# Reading a nanobody interface on a DUF317 domain-containing protein, substitution by substitution

The target is a DUF317 domain-containing protein from *Streptomyces*; the sequence shown may be one domain of it. The binder is a nanobody of 113 residues. Every verdict on binding below is inferred from predicted structures, and nothing was measured.

Target sequence: MSTMTAQMSSDGGPWRLYVVLYGETEWPTFRWELPGPVPTGAERRAVLDLLGYEVAPGAAWSWSEDSRDPDDDATATILIAAVGVRPISEGR

Starting binder sequence: DVQLVESGGGLVQPGGSLRLSCAASESIANIQLMAWYRQGPGEQRELVAVISINGRTSYADSVKGRFTISRDNAKNMVYLLMSNLRPEDTAVYYCNRLGAGPWGQGTQVTVSS

Residues are numbered sequentially along each chain, not by an antibody numbering scheme.

## The site and the starting interface

The target's site combines three kinds of surface. A strand supplies Thr29, Phe30 and Arg31. A loop follows with Trp32, Glu33, Leu34, Pro35 and Pro37. Helical residues Ala42, Glu43, Ala46, Val47, Asp49 and Leu50 complete it. The surface is largely nonpolar, with acidic residues set among the greasy ones.

In the starting model, binder Leu33 in CDR1 packs against target Phe30 and Leu50. In CDR2, binder Val50 also rests on Leu50, Arg56 hydrogen-bonds to the backbone of Asp49 and Leu50, and Ser58 hydrogen-bonds to Asp49 while packing on Ala46, Asp49 and Leu50. In CDR3, binder Arg97 forms a salt bridge with target Glu33, and Leu98 lies against Glu43. Two framework residues help: Tyr37 hydrogen-bonds to Glu43, and Leu47 packs on Ala42 and Glu43.

Each candidate below alters the best design so far and is compared with it.

## Asn30→Ser

Predicted affinity after Asn30→Ser stands level with that of the best design so far, which is kept unchanged. Binder Asn30, in CDR1, only grazes target Glu33, and Ser30 has no lasting contact with the target. Elsewhere, binder Leu98 gains packing on target Trp32. Both side chains are small and polar, and the original does little at the interface, which probably explains the small effect.

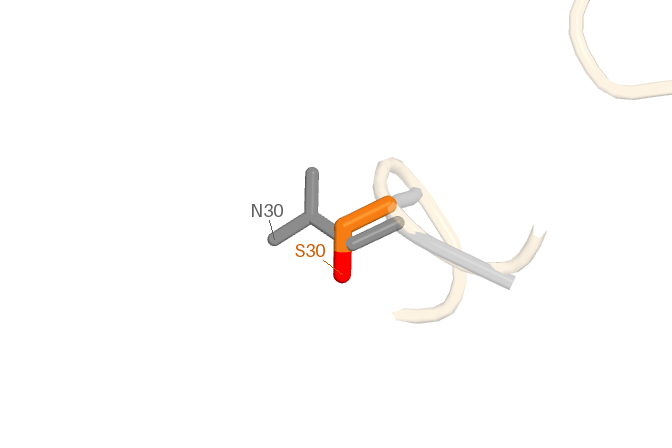
Close-up of Asn30→Ser, with the old side chain gray and the new one orange; target residues would be blue, but none is close enough to be drawn. The close-ups each come from a single predicted structure, whose polar contacts are dashed; the text follows the consensus of the predictions, so the two can differ.

## Ser58→Gly

Per the run, Ser58→Gly appears to compromise binding, so the substitution is not carried forward. Binder Ser58, in CDR2, hydrogen-bonds to target Asp49 and packs on Ala46, Asp49 and Leu50. Gly58 keeps none of this, and the modelled binder shifts on the target. Binder Arg56 gains a salt bridge with Asp49, Val50 reaches Ala46, and Gly99 forms a backbone-to-backbone hydrogen bond with Glu33, but Val50 and Arg56 both lose their packing on Leu50. Glycine has no side chain to replace serine's polar group, and the new contacts presumably do not make up for it.

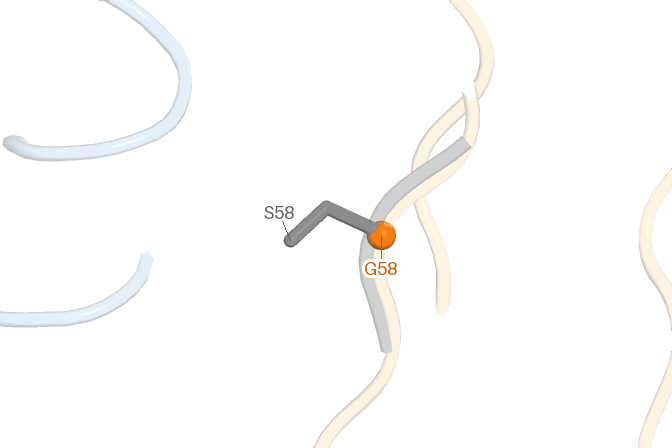
Close-up of Ser58→Gly, with the old binder laid onto the new pose and no target residue close enough to be drawn.

## Leu33→Val + Arg97→Ile + Leu98→Pro

For this binder, Leu33→Val + Arg97→Ile + Leu98→Pro is predicted to hinder binding by a large margin, and the best design so far stays in place. The substitutions touch Leu33, which packs on target Phe30 and Leu50; Arg97, which pairs with Glu33; and Leu98, which packs on Glu43. The model settles on no reliable placement for this candidate, so its new contacts cannot be read. One certain loss is charge: isoleucine cannot form a salt bridge with Glu33. How much each substitution contributes remains unknown.

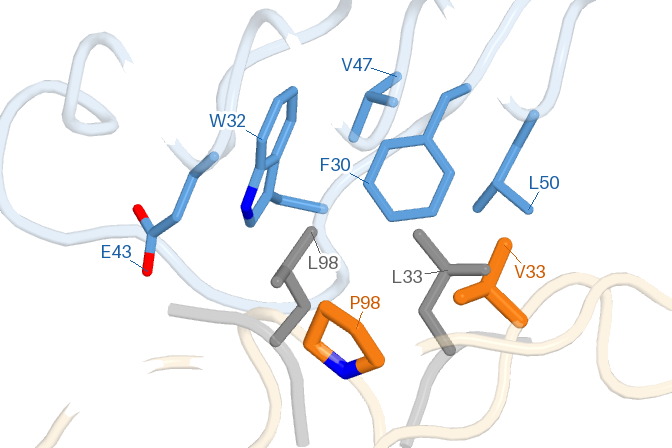
Close-up of Leu33→Val and Leu98→Pro, with target residues Phe30, Trp32, Glu43, Val47 and Leu50.

## Leu33→His + Arg56→Tyr + Ser58→Phe

The Leu33→His + Arg56→Tyr + Ser58→Phe variant is thought to leave this binder far less able to bind the target, and it is set aside. Before the change, binder Leu33 packs on Phe30 and Leu50, Arg56 hydrogen-bonds to the backbone of Asp49 and Leu50, and Ser58 hydrogen-bonds to Asp49. The predicted arrangement is again too uncertain to interpret. A bulky, nonpolar phenylalanine cannot replace serine's hydrogen bond to Asp49, which may be part of the problem, though the three effects cannot be separated.

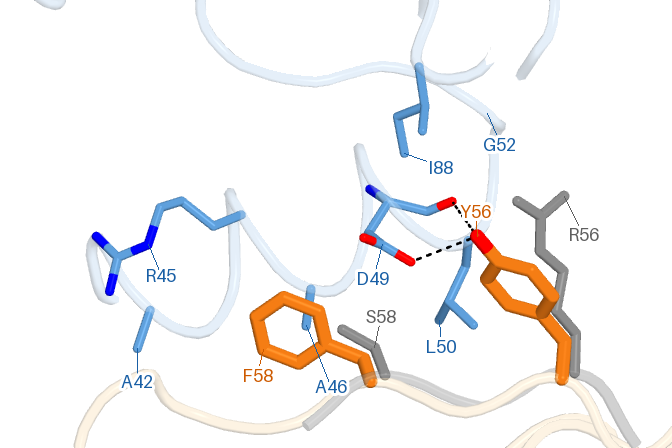
Close-up of Ser58→Phe and Arg56→Tyr, with target residues Ala42, Arg45, Ala46, Asp49, Leu50, Gly52 and Ile88.

## Asn30→His + Ile31→Asn + Val50→Met

The modelled complex suggests that Asn30→His + Ile31→Asn + Val50→Met, versus the best design so far, greatly loosens binding to the target. The earlier design therefore remains the reference. Binder Asn30 and Ile31 make only glancing contact with target Glu33, while Val50 packs on Leu50. With no dependable pose for the candidate, the contacts do not explain the size of the drop, and no single substitution can be blamed.

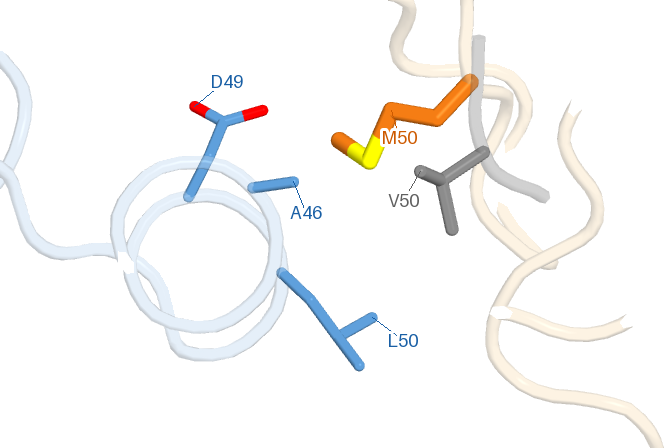
Close-up of Val50→Met, with target residues Ala46, Asp49 and Leu50.

## Leu98→Arg

With Leu98→Arg in place, the target is predicted to be engaged worse than by the best design so far, and leucine is retained. Binder Leu98, in CDR3, packs on target Glu43. Arginine's positive charge might seem suited to that acidic residue, but the model gives no trustworthy view of where Arg98 goes. A likely reason for the decline is that a charged side chain is harder to bury than leucine on this largely nonpolar surface.

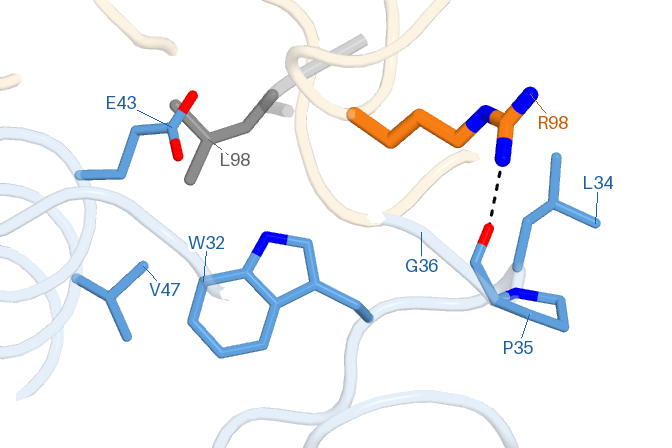
Close-up of Leu98→Arg, with target residues Trp32, Leu34, Pro35, Gly36, Glu43 and Val47.

## Arg56→Lys + Leu98→Pro + Gly99→Tyr

Predicted affinity after Arg56→Lys + Leu98→Pro + Gly99→Tyr stands below that of the best design so far, and none of the three is kept. Tyr99 gains a good deal: it packs on target Trp32, Pro37, Pro39 and Glu43 and hydrogen-bonds to Glu43, where Gly99 made only slight contact. Binder Val50 also gains packing on Ala46. Against this, Lys56 merely brushes Leu50, without arginine's backbone hydrogen bonds, and Pro98 gives up leucine's packing on Glu43 for a faint touch on Trp32. The new tyrosine contacts seem not to repay these losses, though the combination hides each share.

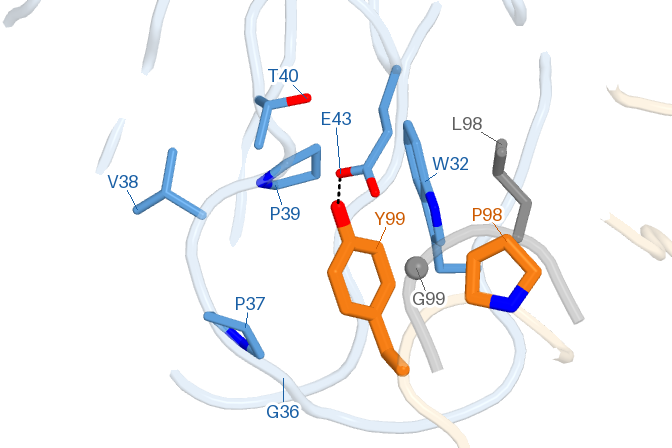
Close-up of Gly99→Tyr and Leu98→Pro, with target residues Trp32, Gly36, Pro37, Val38, Pro39, Thr40 and Glu43.

## Asn30→Ser + Gln32→Glu + Arg56→Lys

Per the run, Asn30→Ser + Gln32→Glu + Arg56→Lys appears to boost binding, and all three substitutions are carried forward as the new best design so far. Ser30 touches target Glu33 as lightly as Asn30 did. Glu32 now packs on Phe30, where Gln32 had only marginal contact. Lys56 keeps its packing on Leu50 and a hydrogen bond to that residue's backbone, but loses the one to Asp49. Binder Leu98 also gains packing on Trp32. Lysine retains arginine's positive charge, which may be why the exchange is tolerated here. The gain belongs to the set, since Gln32→Glu and Arg56→Lys are not tested alone.

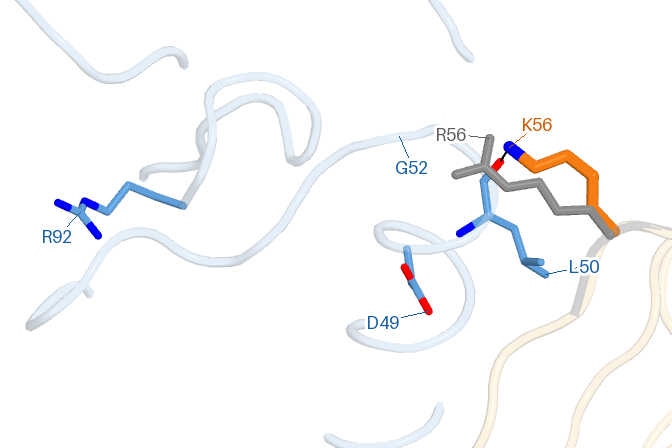
Close-up of Arg56→Lys, with target residues Asp49, Leu50, Gly52 and Arg92.

## Leu33→Ala

For this binder, Leu33→Ala is predicted to help binding, and Ala33 joins the best design so far. Leu33 packs on target Phe30 and Leu50, whereas the smaller Ala33 touches only Phe30. The neighbors rearrange: binder Ser52 takes up packing on Leu50, the backbone of Glu32 hydrogen-bonds to Glu33, and Leu98 trades Trp32 for Phe30. Val50 loses its contact with Leu50. Alanine's smaller size may give these neighbors room to settle closer to the target.

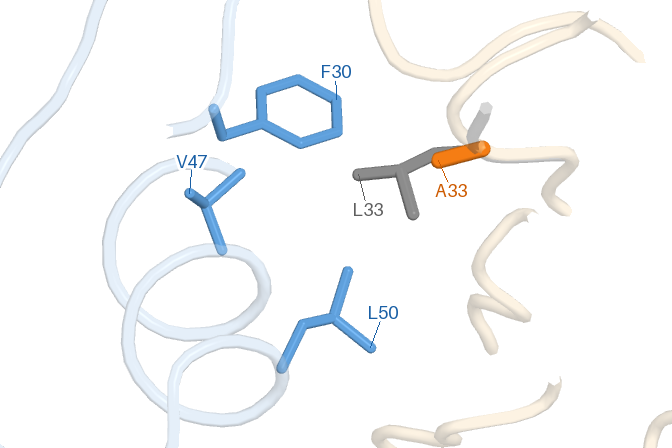
Close-up of Leu33→Ala, with target residues Phe30, Val47 and Leu50.

## Ala33→Phe + Ser52→Phe + Gly99→Trp

The Ala33→Phe + Ser52→Phe + Gly99→Trp variant is thought to leave this binder far less able to bind the target, so the substitutions are dropped. In the reference, Ala33 packs on target Phe30, Ser52 packs on Leu50, and Gly99 lightly touches Trp32 and Glu43. The candidate has no well-defined predicted placement. Three large aromatic side chains replace three small residues, so crowding is a reasonable inference, but not one the contacts can confirm.

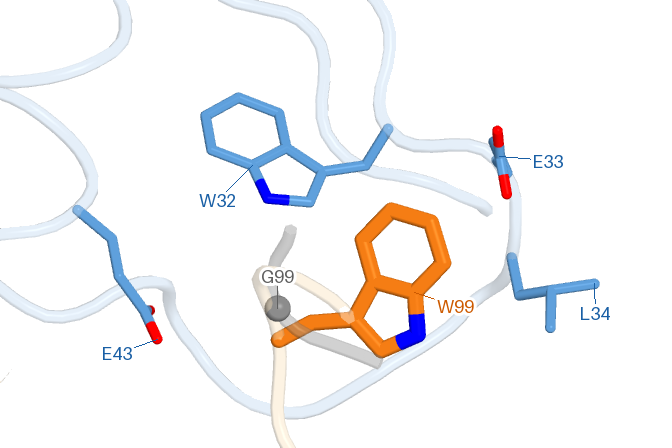
Close-up of Gly99→Trp, with target residues Trp32, Glu33, Leu34 and Glu43.

## Glu32→Asp + Ser52→Arg + Arg97→Met

The modelled complex suggests that Glu32→Asp + Ser52→Arg + Arg97→Met, versus the best design so far, loosens binding to the target, and the earlier residues stay. Asp32 still packs on Phe30 but loses the packing on Glu33 and the backbone hydrogen bond to it. Arg52 packs on Leu50 just as Ser52 did. Met97 packs on Glu33 and Leu34 but cannot keep arginine's salt bridge with Glu33, because it carries no charge. Binder Val50 regains Leu50, and Leu98 gains packing and a backbone hydrogen bond at Trp32. The lost polar contacts may outweigh these gains.

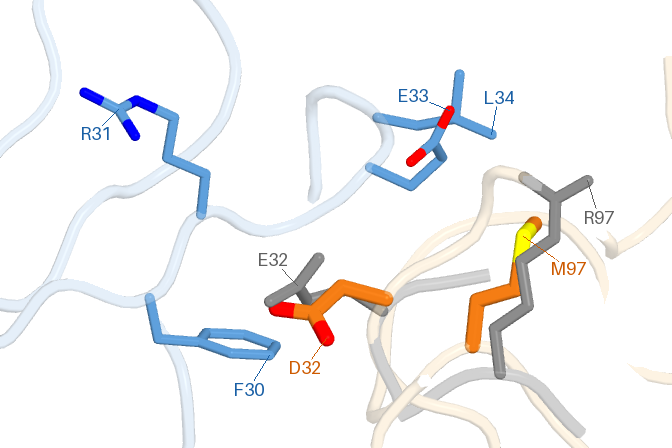
Close-up of Glu32→Asp and Arg97→Met, with target residues Phe30, Arg31, Glu33 and Leu34.

## Arg97→Tyr

With Arg97→Tyr in place, the target is predicted to be engaged better than by the best design so far, and Tyr97 is carried forward. The substitution gives up the salt bridge between binder Arg97 and target Glu33, and Tyr97 itself only skims Trp32. The gains lie beside it: Glu32 hydrogen-bonds to the backbone of Arg31, while Leu98 packs on Trp32 and forms a backbone hydrogen bond to it. These neighboring contacts may compensate for the lost charge pair, but the contacts alone do not fully explain the improvement.

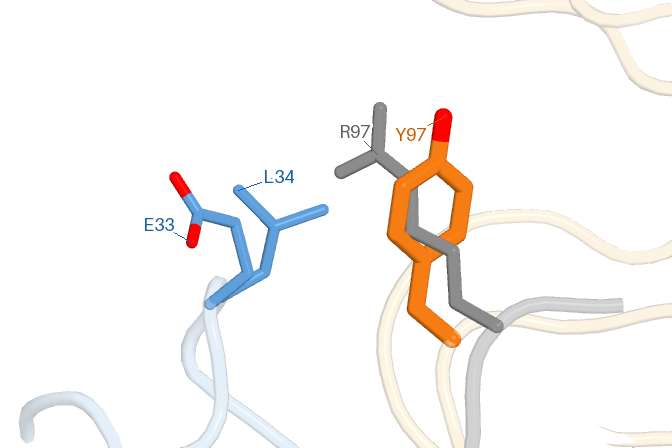
Close-up of Arg97→Tyr, with target residues Glu33 and Leu34.

## Glu32→Gln + Ala33→Leu + Tyr97→Arg

Predicted affinity after Glu32→Gln + Ala33→Leu + Tyr97→Arg stands far below that of the best design so far, which is unchanged. All three substitutions restore starting residues. Leu33 regains target Leu50, and Arg97 regains its salt bridge with Glu33. Uncharged Gln32, however, cannot keep the salt bridge that Glu32 makes with Arg31, and it also loses the hydrogen bond to that residue's backbone. Binder Ile31 loses Glu33, Ser52 loses Leu50, and Leu98 loses Phe30. Lys56 and Ser58 gain contacts at Leu50, evidently without making up the difference. The loss of charge pairing at Arg31 is a plausible contributor, not an isolated cause.

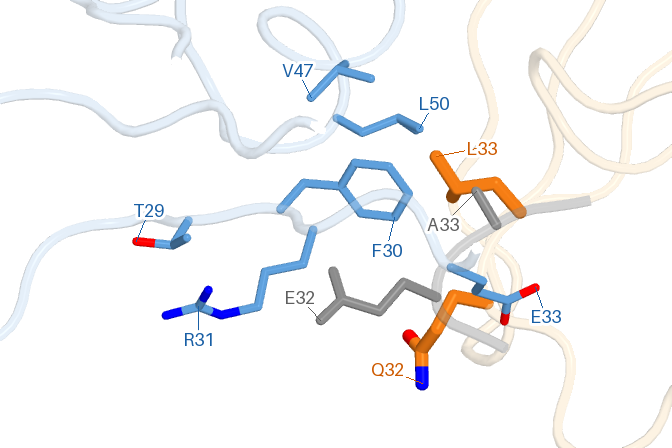
Close-up of Glu32→Gln and Ala33→Leu, with target residues Thr29, Phe30, Arg31, Glu33, Val47 and Leu50.

## Ser52→Thr + Ser58→Thr + Leu98→Pro

Per the run, Ser52→Thr + Ser58→Thr + Leu98→Pro appears to compromise binding severely, and the candidate is rejected. Here binder Ser52 packs on target Leu50, Ser58 packs on Ala46 and Asp49 and hydrogen-bonds to Asp49, and Leu98 contacts Phe30, Trp32 and Glu43. No convincing pose emerges for the variant. Proline is smaller than leucine and may fill the space by Phe30 and Trp32 less well, but the threonines could matter too.

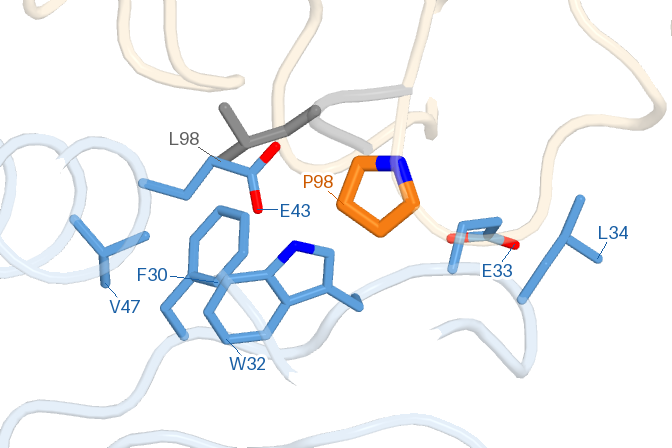
Close-up of Leu98→Pro, with the variant laid onto the earlier design's pose and target residues Phe30, Trp32, Glu33, Leu34, Glu43 and Val47.

## Thr57→Arg

For this binder, Thr57→Arg is predicted to be binding-neutral, and Thr57 is retained. In CDR2, both the old and the new side chain make only slight contact with target Asp49 and Leu50. Arginine's positive charge could in principle attract Asp49, but no salt bridge appears in the model, which fits the lack of any clear change.

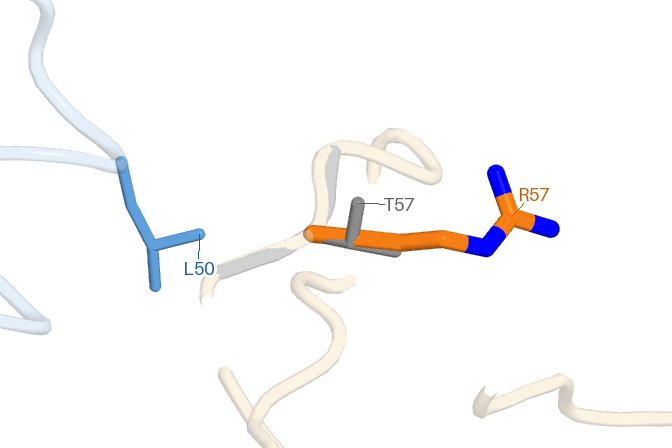
Close-up of Thr57→Arg, with target residue Leu50.

## Leu98→Val + Gly101→Met + Pro102→Phe

The Leu98→Val + Gly101→Met + Pro102→Phe variant is thought to leave this binder far less able to bind the target, and it is not adopted. Val98 keeps leucine's packing on Glu43 but loses Phe30, Trp32 and the backbone hydrogen bond to Trp32. Met101 gains Pro37, Phe102 finds no stable partner, and Tyr97 gains Glu33. Binder Ala100 loses Leu34, and Glu32 loses its hydrogen bond to the backbone of Arg31. Valine's shorter side chain probably reaches less of the nonpolar surface, though the other two substitutions may share the blame.

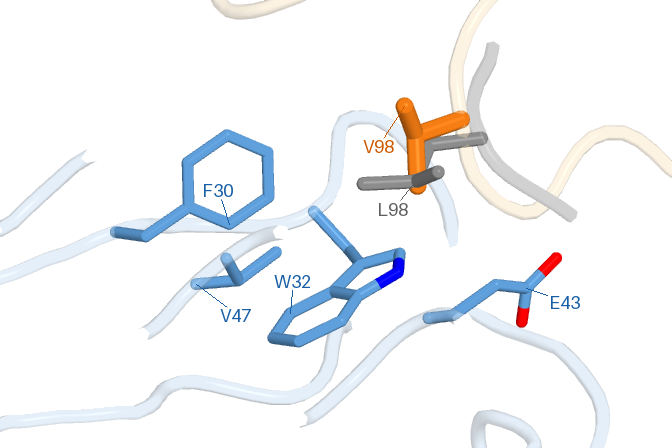
Close-up of Leu98→Val, with target residues Phe30, Trp32, Glu43 and Val47.

## The best design overall

The best design overall carries Asn30→Ser, Gln32→Glu, Leu33→Ala, Arg56→Lys and Arg97→Tyr. It is predicted to bind far better than the starting design.

Final binder sequence: DVQLVESGGGLVQPGGSLRLSCAASESIASIEAMAWYRQGPGEQRELVAVISINGKTSYADSVKGRFTISRDNAKNMVYLLMSNLRPEDTAVYYCNYLGAGPWGQGTQVTVSS

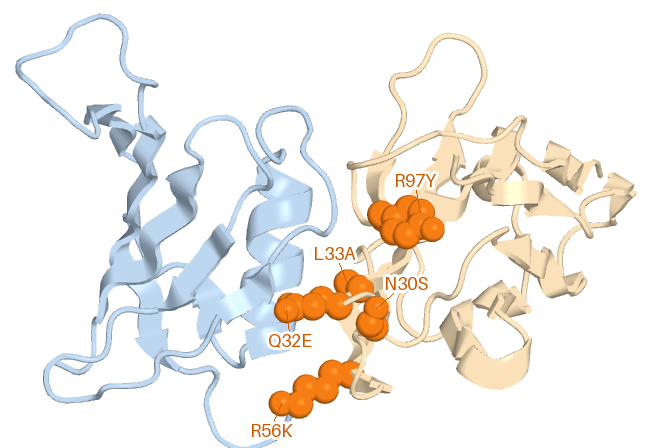
The whole final complex, with the target pale blue, the binder pale orange, and the side chains that differ from the start as orange spheres.

## What this target wants from a binder

The predictions favor a compact, nonpolar center with a few well-placed polar contacts. At position 98, keep leucine: arginine alone is predicted to weaken binding, and every set containing proline or valine there also falls short. In the final model, Leu98 bridges target Phe30, Trp32 and Glu43.

At position 33, small alanine is favored over leucine by a direct comparison. Sets with valine, histidine or phenylalanine there do poorly, though their partners may contribute. At position 97, tyrosine is favored over arginine, a reminder that a visible salt bridge is not always worth keeping.

At position 32, glutamate appears to suit target Arg31, and sets that replace it with aspartate or glutamine do worse; its own effect is never isolated. At position 58, serine's small polar side chain suits Asp49. Glycine alone is predicted to weaken binding, while phenylalanine and threonine appear only in losing sets. Serine at position 52 likewise survives every set that replaces it.

Position 56 accepts lysine in one improved set, so a positive charge there is compatible with good predicted binding. Positions 30 and 57 look permissive, since Asn30→Ser and Thr57→Arg alone change little. Bulky residues at position 99 bring no predicted benefit in the sets tried, even when tyrosine adds many contacts. The broader lesson is to judge a substitution by how the whole interface rearranges, not by the contacts of the new side chain alone.